The target was a NADase-type glycan-binding domain-containing protein from Kribbella. Its site comprised a short helix and neighbouring loops and strands, with a mixture of nonpolar and charged side chains.

Target sequence: MDGVHKVQDQFAEPLQVRPTASKASGVAGKQEAQLAFDGARNTYWGAPRTGKTAKPVPWVTAGFRSPINLTAFTIYAGVAPETPKYVAGPRPAEIELTVITGGEPVIQRFTLKDVPAKQEFKLKVDDARAVQVAVVRTIAPTRSTLTAIAELEFFARR

Starting minibinder, 72 residues long: MYEEIYEYYAQYDLEDLQGLFKSIKRLIKNWKEFMKEQGIEEDEEAKYTLFVLQVMKSVLKELVEEREREAQ

The predicted pose of the binder on its target:
Amino acid sequence: MDGVHKVQDQFAEPLQVRPTASKASGVAGKQEAQLAFDGARNTYWGAPRTGKTAKPVPWVTAGFRSPINLTAFTIYAGVAPETPKYVAGPRPAEIELTVITGGEPVIQRFTLKDVPAKQEFKLKVDDARAVQVAVVRTIAPTRSTLTAIAELEFFARR
Amino acid sequence: MYEEIYEYYAQYDLEDLQGLFKSIKRLIKNWKEFMKEQGIEEDEEAKYTLFVLQVMKSVLKELVEEREREAQ
């Protein structure tokens, strides 16, 4: 029983893989790209919103030391939910992932629920070497603020 | 908690406060739906999050009403 249960859990459970490199389209203050990947919800990557006409869209990229067989990611959009800043801040409503592989890149869009919680999205991209996350649409309740992602986590098949 | 949230939101003008009030109502609705979907309606952390959102809503309502009276 225990041996079979452990083997099934190992094969069924995705492995979290932390990026070894990161880059962003922009940084607001000290809200660096790596803060989205540090595993702490009370820190965040932030890029200043430059208005309705700003181009290109904000993005953050994670690089992996070795290729991974990507099976899922999670995102916590915005800043921590226990502050008034979460309610006031622009936050992602829709993101576009561009997964860099040894072959053709894989591009996929995801629509986020507007909730102060971590959300999981499934995908399957083998030989993933880097992931760019672009914020293609935001929820912006006020005329000013920055776009924030508090947490991005990546999961792979063993 | 109420006073700290009030002080933070008091920095916004009426137009932004109206946008925030509309946004918080939608967020509370979304959170309730999420709690139901995830089966966490009785989870203490989820209930506390709902409580905090409701306090923020009350603060925003008070600020909007004050600013609307001042604008008359």
């Amino acid at each position: 029983m225990d041996g079979v249960h452990k083997v099934q859990d190992q094969f069924a459970e995705p492995l979290q893989v932390r990026p070894t490199a990161s880059k962003a389209s922009g940084v607001a203050g000290k809200q660096e790209a790596q803060l989205a990947f540090d595993g702490a919800r009370n820190t965040y990557w932030g890029a200043p919103r430059t208005g309705k006409t700003a181009k290109p869209v904000p993005w953050v990229t994670a690089g992996f030391r070795s290729p991974i067989n990507l099976t899922a990611f999670t995102i916590y959009a915005g800043v921590a939910p226990e502050t008034p800043k979460y309610v006031a801040g622009p936050r992602p409503a829709e993101i576009e992932l561009t997964v860099i592989t040894g072959g053709e890149p894989v591009i996929q869009r995801f629509t986020l629920k507007d909730v102060p919680a971590k959300q999981e999205f499934k995908l399957k991209v083998d030989d993933a070497r880097a992931v760019q996350v672009a914020v293609v649409r935001t929820i912006a309740p006020t005329r000013s603020t920055l776009t924030a992602i508090a947490e991005l986590e990546f999961f792979a098949r063993r | 908690m109420y006073e700290e949230i009030y002080e933070y939101y008091a920095q916004y003008d009426l137009e932004d406060l109206q946008g925030l009030f509309k946004s918080i109502k939608r967020l509370i609705k979304n959170w309730k739906e999420f709690m139901k979907e995830q089966g966490i309606e009785e989870d203490e952390e989820a209930k506390y999050t709902l409580f905090v959102l409701q306090v923020m809503k009350s603060v925003l309502k008070e600020l909007v009403e004050e600013r609307e009276r001042e604008a008359q």

All structures and binding outcomes here were computed predictions, and none was measured. Each round altered the best design so far, called the template. Changed residues belong to the binder, and the partners they touched belong to the target.

## Round 1

In p.Asp16Ser/p.Leu53Gly/p.Met56Tyr, the original Asp16 had touched Thr142 and held Arg143 by a salt bridge and a backbone hydrogen bond. Leu53 had grazed Val87, and Met56 had rested on Pro84. In silico, the changes lowered affinity sharply.

No reliable pose emerged. Glycine may have loosened helix 3, and serine could not replace the lost charge, but neither effect was isolated.

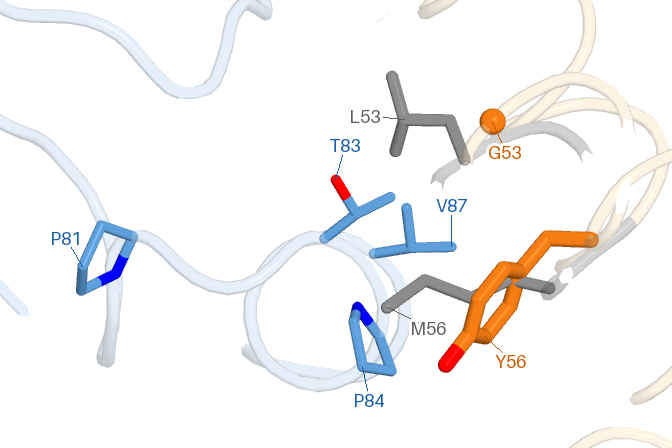
Binder p.Met56Tyr/p.Leu53Gly, with old side chains in gray and new in orange, beside target Pro84 and Val87 in blue. These views use one predicted model apiece and draw its polar contacts as dashes; only those that persist from model to model count as bonds in the text.

## Round 2

Before p.Ile5Glu/p.Tyr8Gly/p.Leu27Val, Ile5 had contacted Pro84, Tyr8 had covered Pro84 and Lys85, and Leu27 had reached Tyr86 and Asp114. These changes weakened predicted binding.

Glu5 still met Pro84, Val27 shifted to Val87, and Gly8 made no lasting contact. Reduced packing, including that of binder Tyr9, probably outweighed gains such as a salt bridge from binder Arg26 to Asp114.

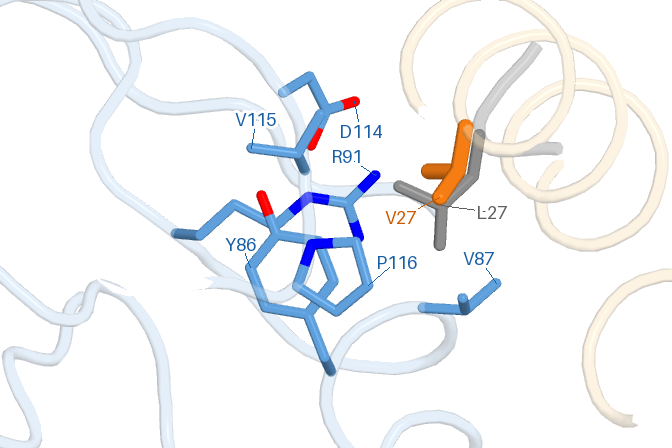
Binder p.Leu27Val near target Tyr86, Val87 and Asp114.

## Round 3

With p.Leu20Tyr/p.Phe34Leu/p.Met56Arg, three nonpolar residues were replaced. Leu20 had lain against Val87, Ala88, Pro141 and Thr142, Phe34 against Val115 and Ala117, and Met56 against Pro84. The computed verdict was strongly destabilizing for binding.

The binder could not be placed with confidence. Crowding by tyrosine and a charge against nonpolar surface were both possible causes.

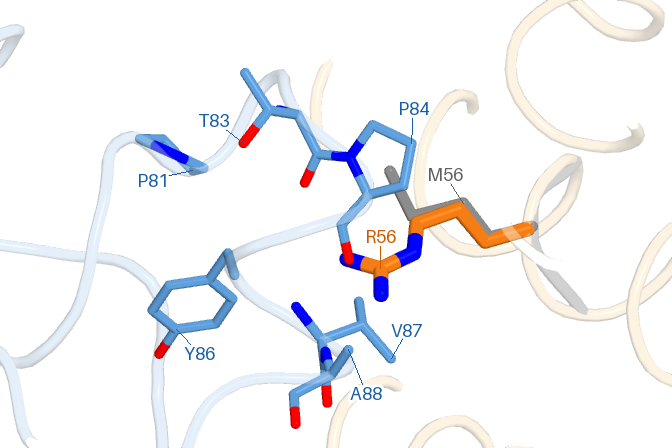
Binder p.Met56Arg, overlaid on the template's pose, near target Thr83, Pro84 and Val87.

## Round 4

In p.Tyr12Trp/p.Asp16Glu/p.Leu20Ile, all three original residues had touched Thr142. Asp16 had also paired with Arg143, and Leu20 had met Val87, Ala88 and Pro141. Carrying these changes, the modelled complex appeared about as stable as the template, which was retained.

Trp12 and Ile20 each touched Ala88 and Thr142, while Glu16 kept the salt bridge. Similar chemistry presumably preserved a similar fit, although opposing effects could have cancelled.

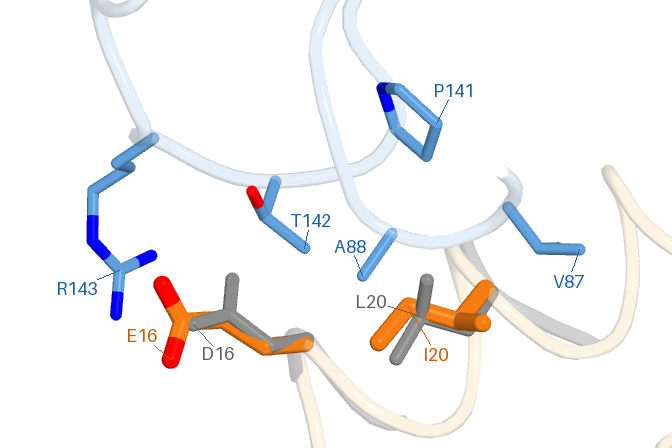
Binder p.Leu20Ile/p.Asp16Glu beside target Ala88, Thr142 and Arg143.

## Round 5

The pair p.Ile24Ala/p.Trp31Gln lay in helix 2, where Ile24 had contacted Val87 and Trp31 had spanned Val115, Pro116 and Ala117. In silico, affinity rose, and this variant became the template.

Ala24 only brushed Val87, and Gln31 kept Pro116. However, binder Leu27 gained Val87 and Arg91, and binder Phe34 gained Lys113. Smaller side chains may have let the helix settle better, despite the loss of salt bridges from binder Asp13 and Glu15 to Arg143.

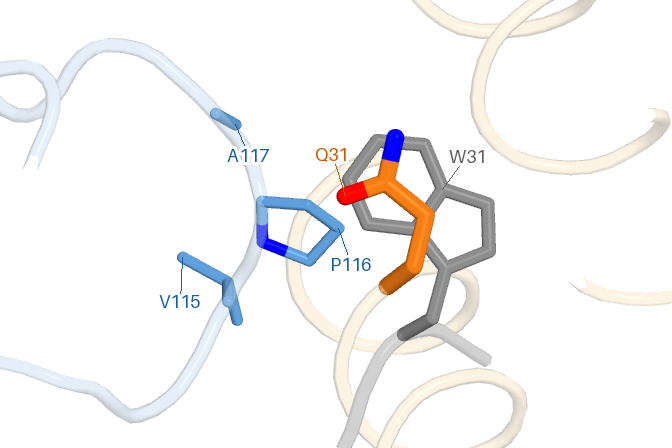
Binder p.Trp31Gln against target Val115, Pro116 and Ala117.

## Round 6

Next came p.Asn30Gln/p.Glu37Pro. Asn30 had hydrogen-bonded to the Asp114 backbone, and Glu37 had formed a salt bridge with Lys113. The pair greatly weakened predicted binding.

No dependable pose remained to inspect. Proline lacks both a charge and a backbone amide hydrogen, so it plausibly cost the salt bridge and disturbed helix 2, though the longer glutamine may have contributed.

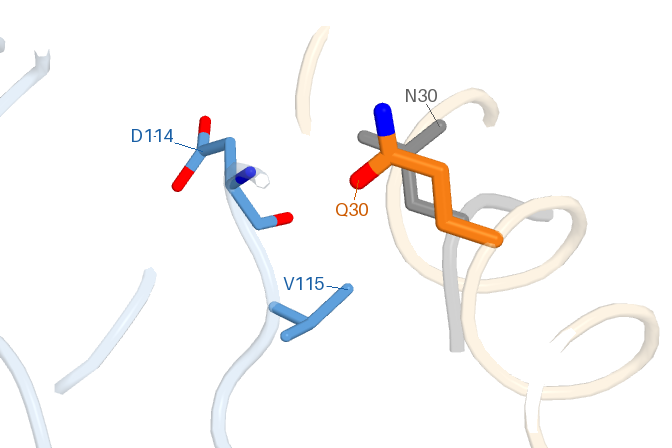
Binder p.Asn30Gln beside target Asp114 and Val115.

## Round 7

Before p.Phe34Leu/p.Tyr48Arg/p.Val52Arg, Phe34 had covered Lys113, Val115, Ala117 and Gln119, while Tyr48 and Val52 had leaned on Glu82. The predicted verdict was destabilizing for binding.

Leu34 scarcely reached Ala117, Arg48 had no stable partner, and Arg52 touched Glu82 without a salt bridge. Adding positive charge near that acid apparently could not compensate for lost aromatic packing.

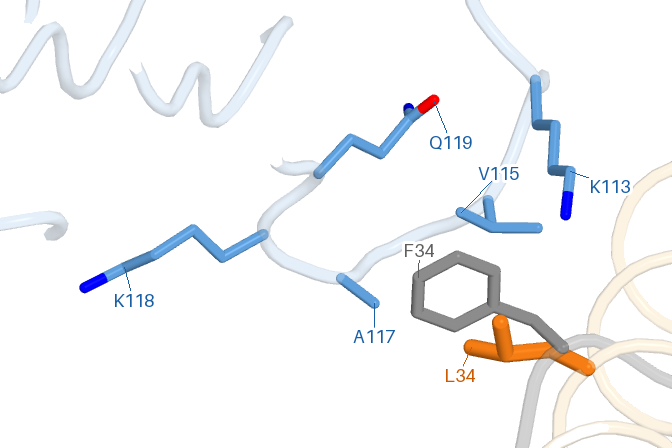
Binder p.Phe34Leu among target Lys113, Val115, Ala117 and Gln119.

## Round 8

In p.Tyr9Ile/p.Glu45Val, the old Tyr9 had rested on Pro84 and hydrogen-bonded to its backbone, and Glu45 had formed a salt bridge with Arg41. With these changes, the modelled complex appeared less stable than the template.

Both new residues merely skimmed those partners. Neither side chain could form a polar bond, which likely explained the decline.

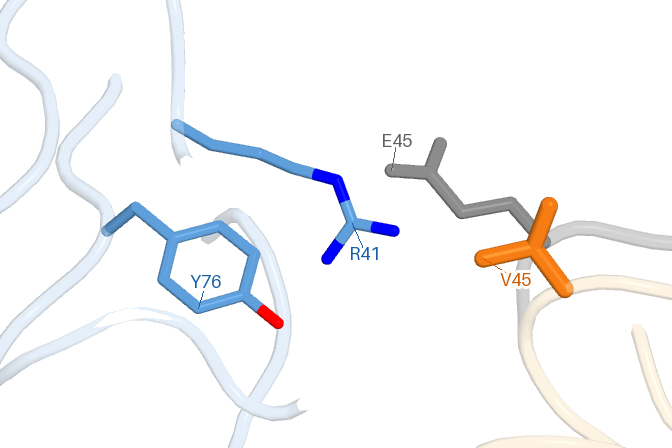
Binder p.Glu45Val near target Arg41 and Tyr76.

## Round 9

Here p.Leu20Ile came alone, replacing the leucine that had touched Val87, Ala88, Pro141 and Thr142. In silico, it raised affinity and was carried forward.

Ile20 kept all but Pro141, which binder Ser23 picked up along with a hydrogen bond to the Val87 backbone. Branching nearer the main chain perhaps seated the helix better. In round 4, the accompanying changes or the earlier template may have masked this benefit.

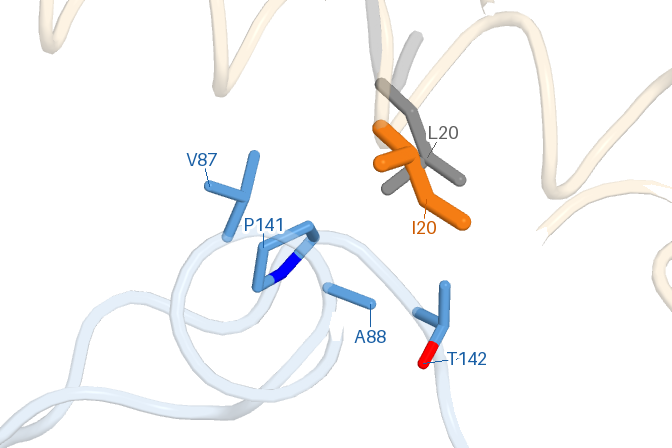
Binder p.Leu20Ile among target Val87, Ala88, Pro141 and Thr142.

## Round 10

Before p.Leu27Lys/p.Glu45Leu, Leu27 had nestled among Tyr86, Val87, Arg91 and Asp114. Glu45 had paired with Arg41, close to the similarly charged Glu82. The changes severely weakened predicted binding.

The binder adopted another pose, with Lys27 bonding to Glu96 and Thr98, and Leu45 touching Ala21, Ser22, Thr61 and Gly63. Burying lysine near target Arg91 while losing a salt bridge may have made the original pose unfavorable.

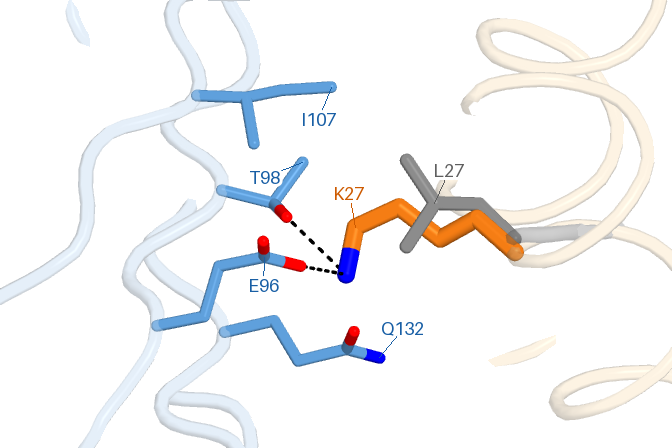
Binder p.Leu27Lys, with the template overlaid on the variant's pose, near target Glu96, Thr98 and Ile107.

## Round 11

Of the residues replaced in p.Tyr2Arg/p.Ser23Gln/p.Ala46Ser, only Ser23 had steadily engaged the target, touching Pro141 and hydrogen-bonding to Arg91 and the Val87 backbone. The computed verdict was stabilizing for binding, and all three changes entered the template.

Gln23 kept Arg91 and Pro141 but lost the backbone bond, while Arg2 and Ser46 found no lasting partners. These contacts did not explain the gain.

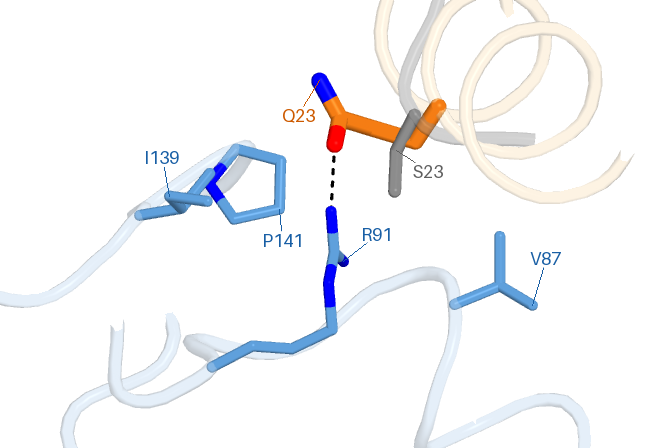
Binder p.Ser23Gln beside target Val87, Arg91 and Pro141.

## Round 12

In p.Glu37Tyr/p.Met56Leu, the old Glu37 had paired with Lys113, and Met56 had stretched across Glu82, Thr83 and Pro84. Carrying both changes, the modelled complex appeared far less stable than the template.

Tyr37 touched Lys113 without a salt bridge, and Leu56 met Pro84 and Val87. The missing charge, leucine's shorter reach, or both could have been responsible.

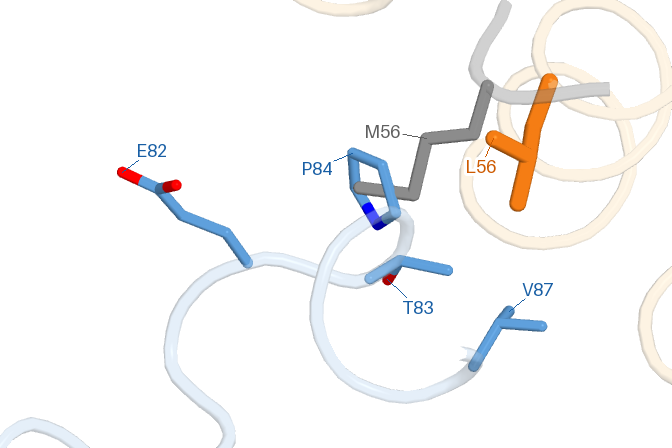
Binder p.Met56Leu near target Glu82, Thr83, Pro84 and Val87.

## Round 13

The single change p.Tyr9His replaced the tyrosine that had lain on Pro84 and bonded to its backbone. In silico, affinity fell.

His9 preserved the hydrogen bond but lost the packing, and binder Thr49 lost its bond to Glu82. Consistent with round 8, this suggested that the position needed both tyrosine's large ring and its polar tip.

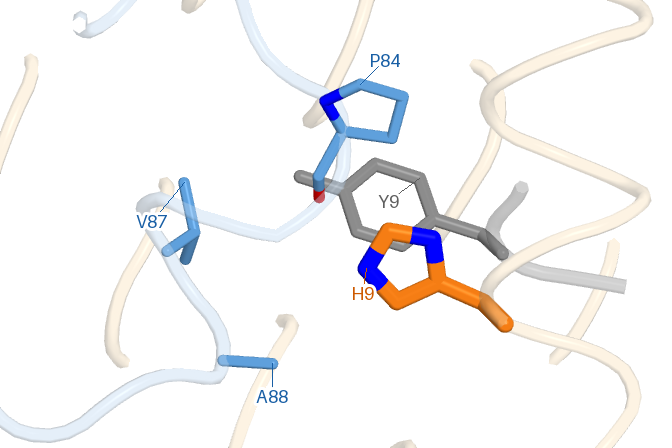
Binder p.Tyr9His beside target Pro84, Val87 and Ala88.

## Round 14

Before p.Gln31Leu/p.Phe34Ile/p.Met56Leu, Gln31 had touched Pro116, Phe34 had covered Lys113, Val115, Ala117 and Gln119, and Met56 had spanned Glu82 to Pro84. Together the changes greatly weakened predicted binding.

Leu31 moved to Val115, Ile34 kept only Lys113 and Val115, and Leu56 met only Val87. Hydrophobicity alone seemed insufficient without the right shape, although no single change could be blamed.

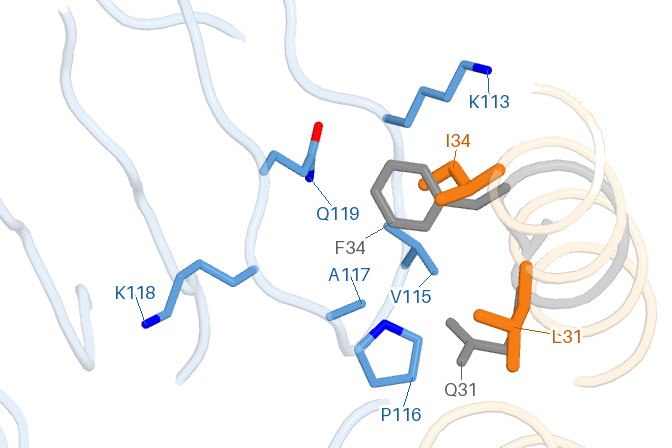
Binder p.Phe34Ile/p.Gln31Leu along target Lys113, Val115, Pro116 and Ala117.

## Round 15

The set p.Gln23Tyr/p.Arg26Ile/p.Asn30Ile altered helix 2. Gln23 had bonded to Arg91 and touched Pro141. Arg26, although near the positive Arg91, had paired with Asp114, whose backbone Asn30 had bonded to. The predicted verdict was strongly destabilizing for binding.

Tyr23 lay on Ile139 and Pro141, Ile30 lay on Asp114 and Val115, and Ile26 disengaged. Covering polar target groups without bonding to them probably cost more than was recovered by restored salt bridges to target Arg143.

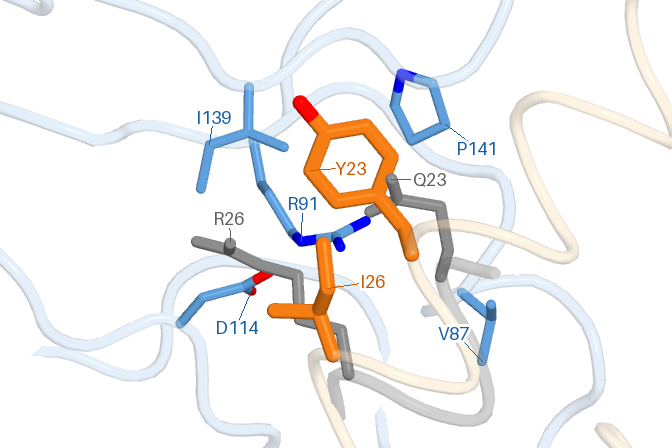
Binder p.Gln23Tyr/p.Arg26Ile near target Arg91, Asp114, Ile139 and Pro141.

## Round 16

The change p.Leu53Ile replaced a leucine that had only grazed Val87 and Pro116. Carrying it, the modelled complex appeared about as stable as the template, so it was not kept.

Ile53 settled against Pro116, but this modest reshaping apparently mattered little.

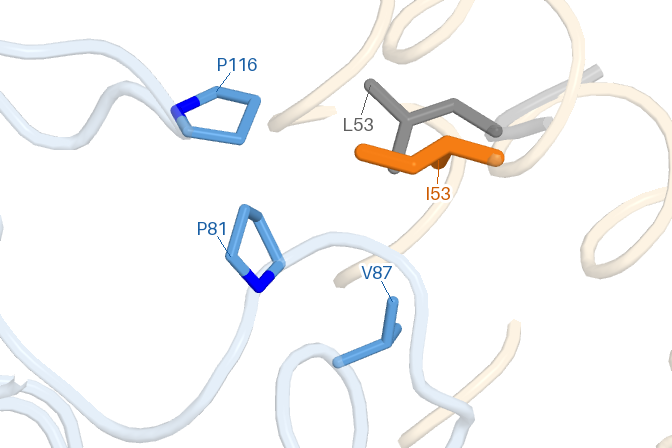
Binder p.Leu53Ile among target Pro81, Val87 and Pro116.

## The resulting design

The best design came from round 11 and was predicted to bind far better than the start, with a confidently modelled interface. It carried p.Tyr2Arg/p.Leu20Ile/p.Ser23Gln/p.Ile24Ala/p.Trp31Gln/p.Ala46Ser.

Final sequence: MREEIYEYYAQYDLEDLQGIFKQAKRLIKNQKEFMKEQGIEEDEESKYTLFVLQVMKSVLKELVEEREREAQ

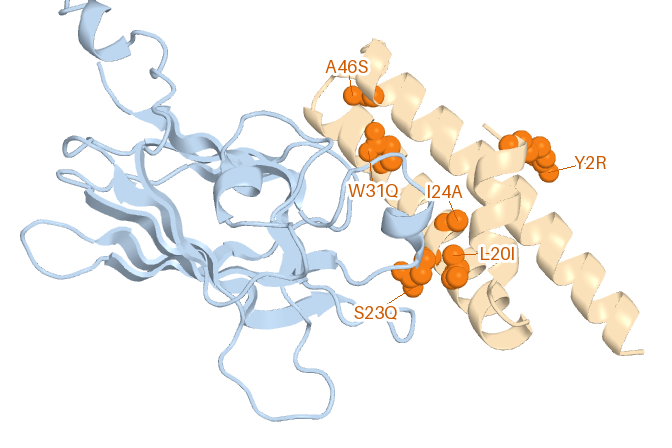
The final complex, with the target pale blue, the binder pale orange and side chains differing from the start as orange spheres.

The predictions favored closely fitted packing around the target's short helix. Binder Tyr8, Tyr9 and the long Met56 surrounded Pro84, while binder Ile20 and Leu27 covered Val87. Aromatic binder Phe34 supplied a second patch between target Lys113 and Gln119, and smaller residues at binder positions 24 and 31 were favored as a pair.

They also favored polar partners around that packing: binder Gln23 for Arg91, Arg26 and Asn30 for Asp114, Glu37 for Lys113, and Glu45 for Arg41. Only the preferences for isoleucine over leucine at 20 and tyrosine over histidine at 9 were isolated, so the rest remained inferences from grouped changes.

On that evidence, the features to avoid in the binder were positive charge at 27 or 56, smaller aliphatic residues at 34, leucine at 56, nonpolar replacements for the polar partners, and glycine or proline within the contacting helices.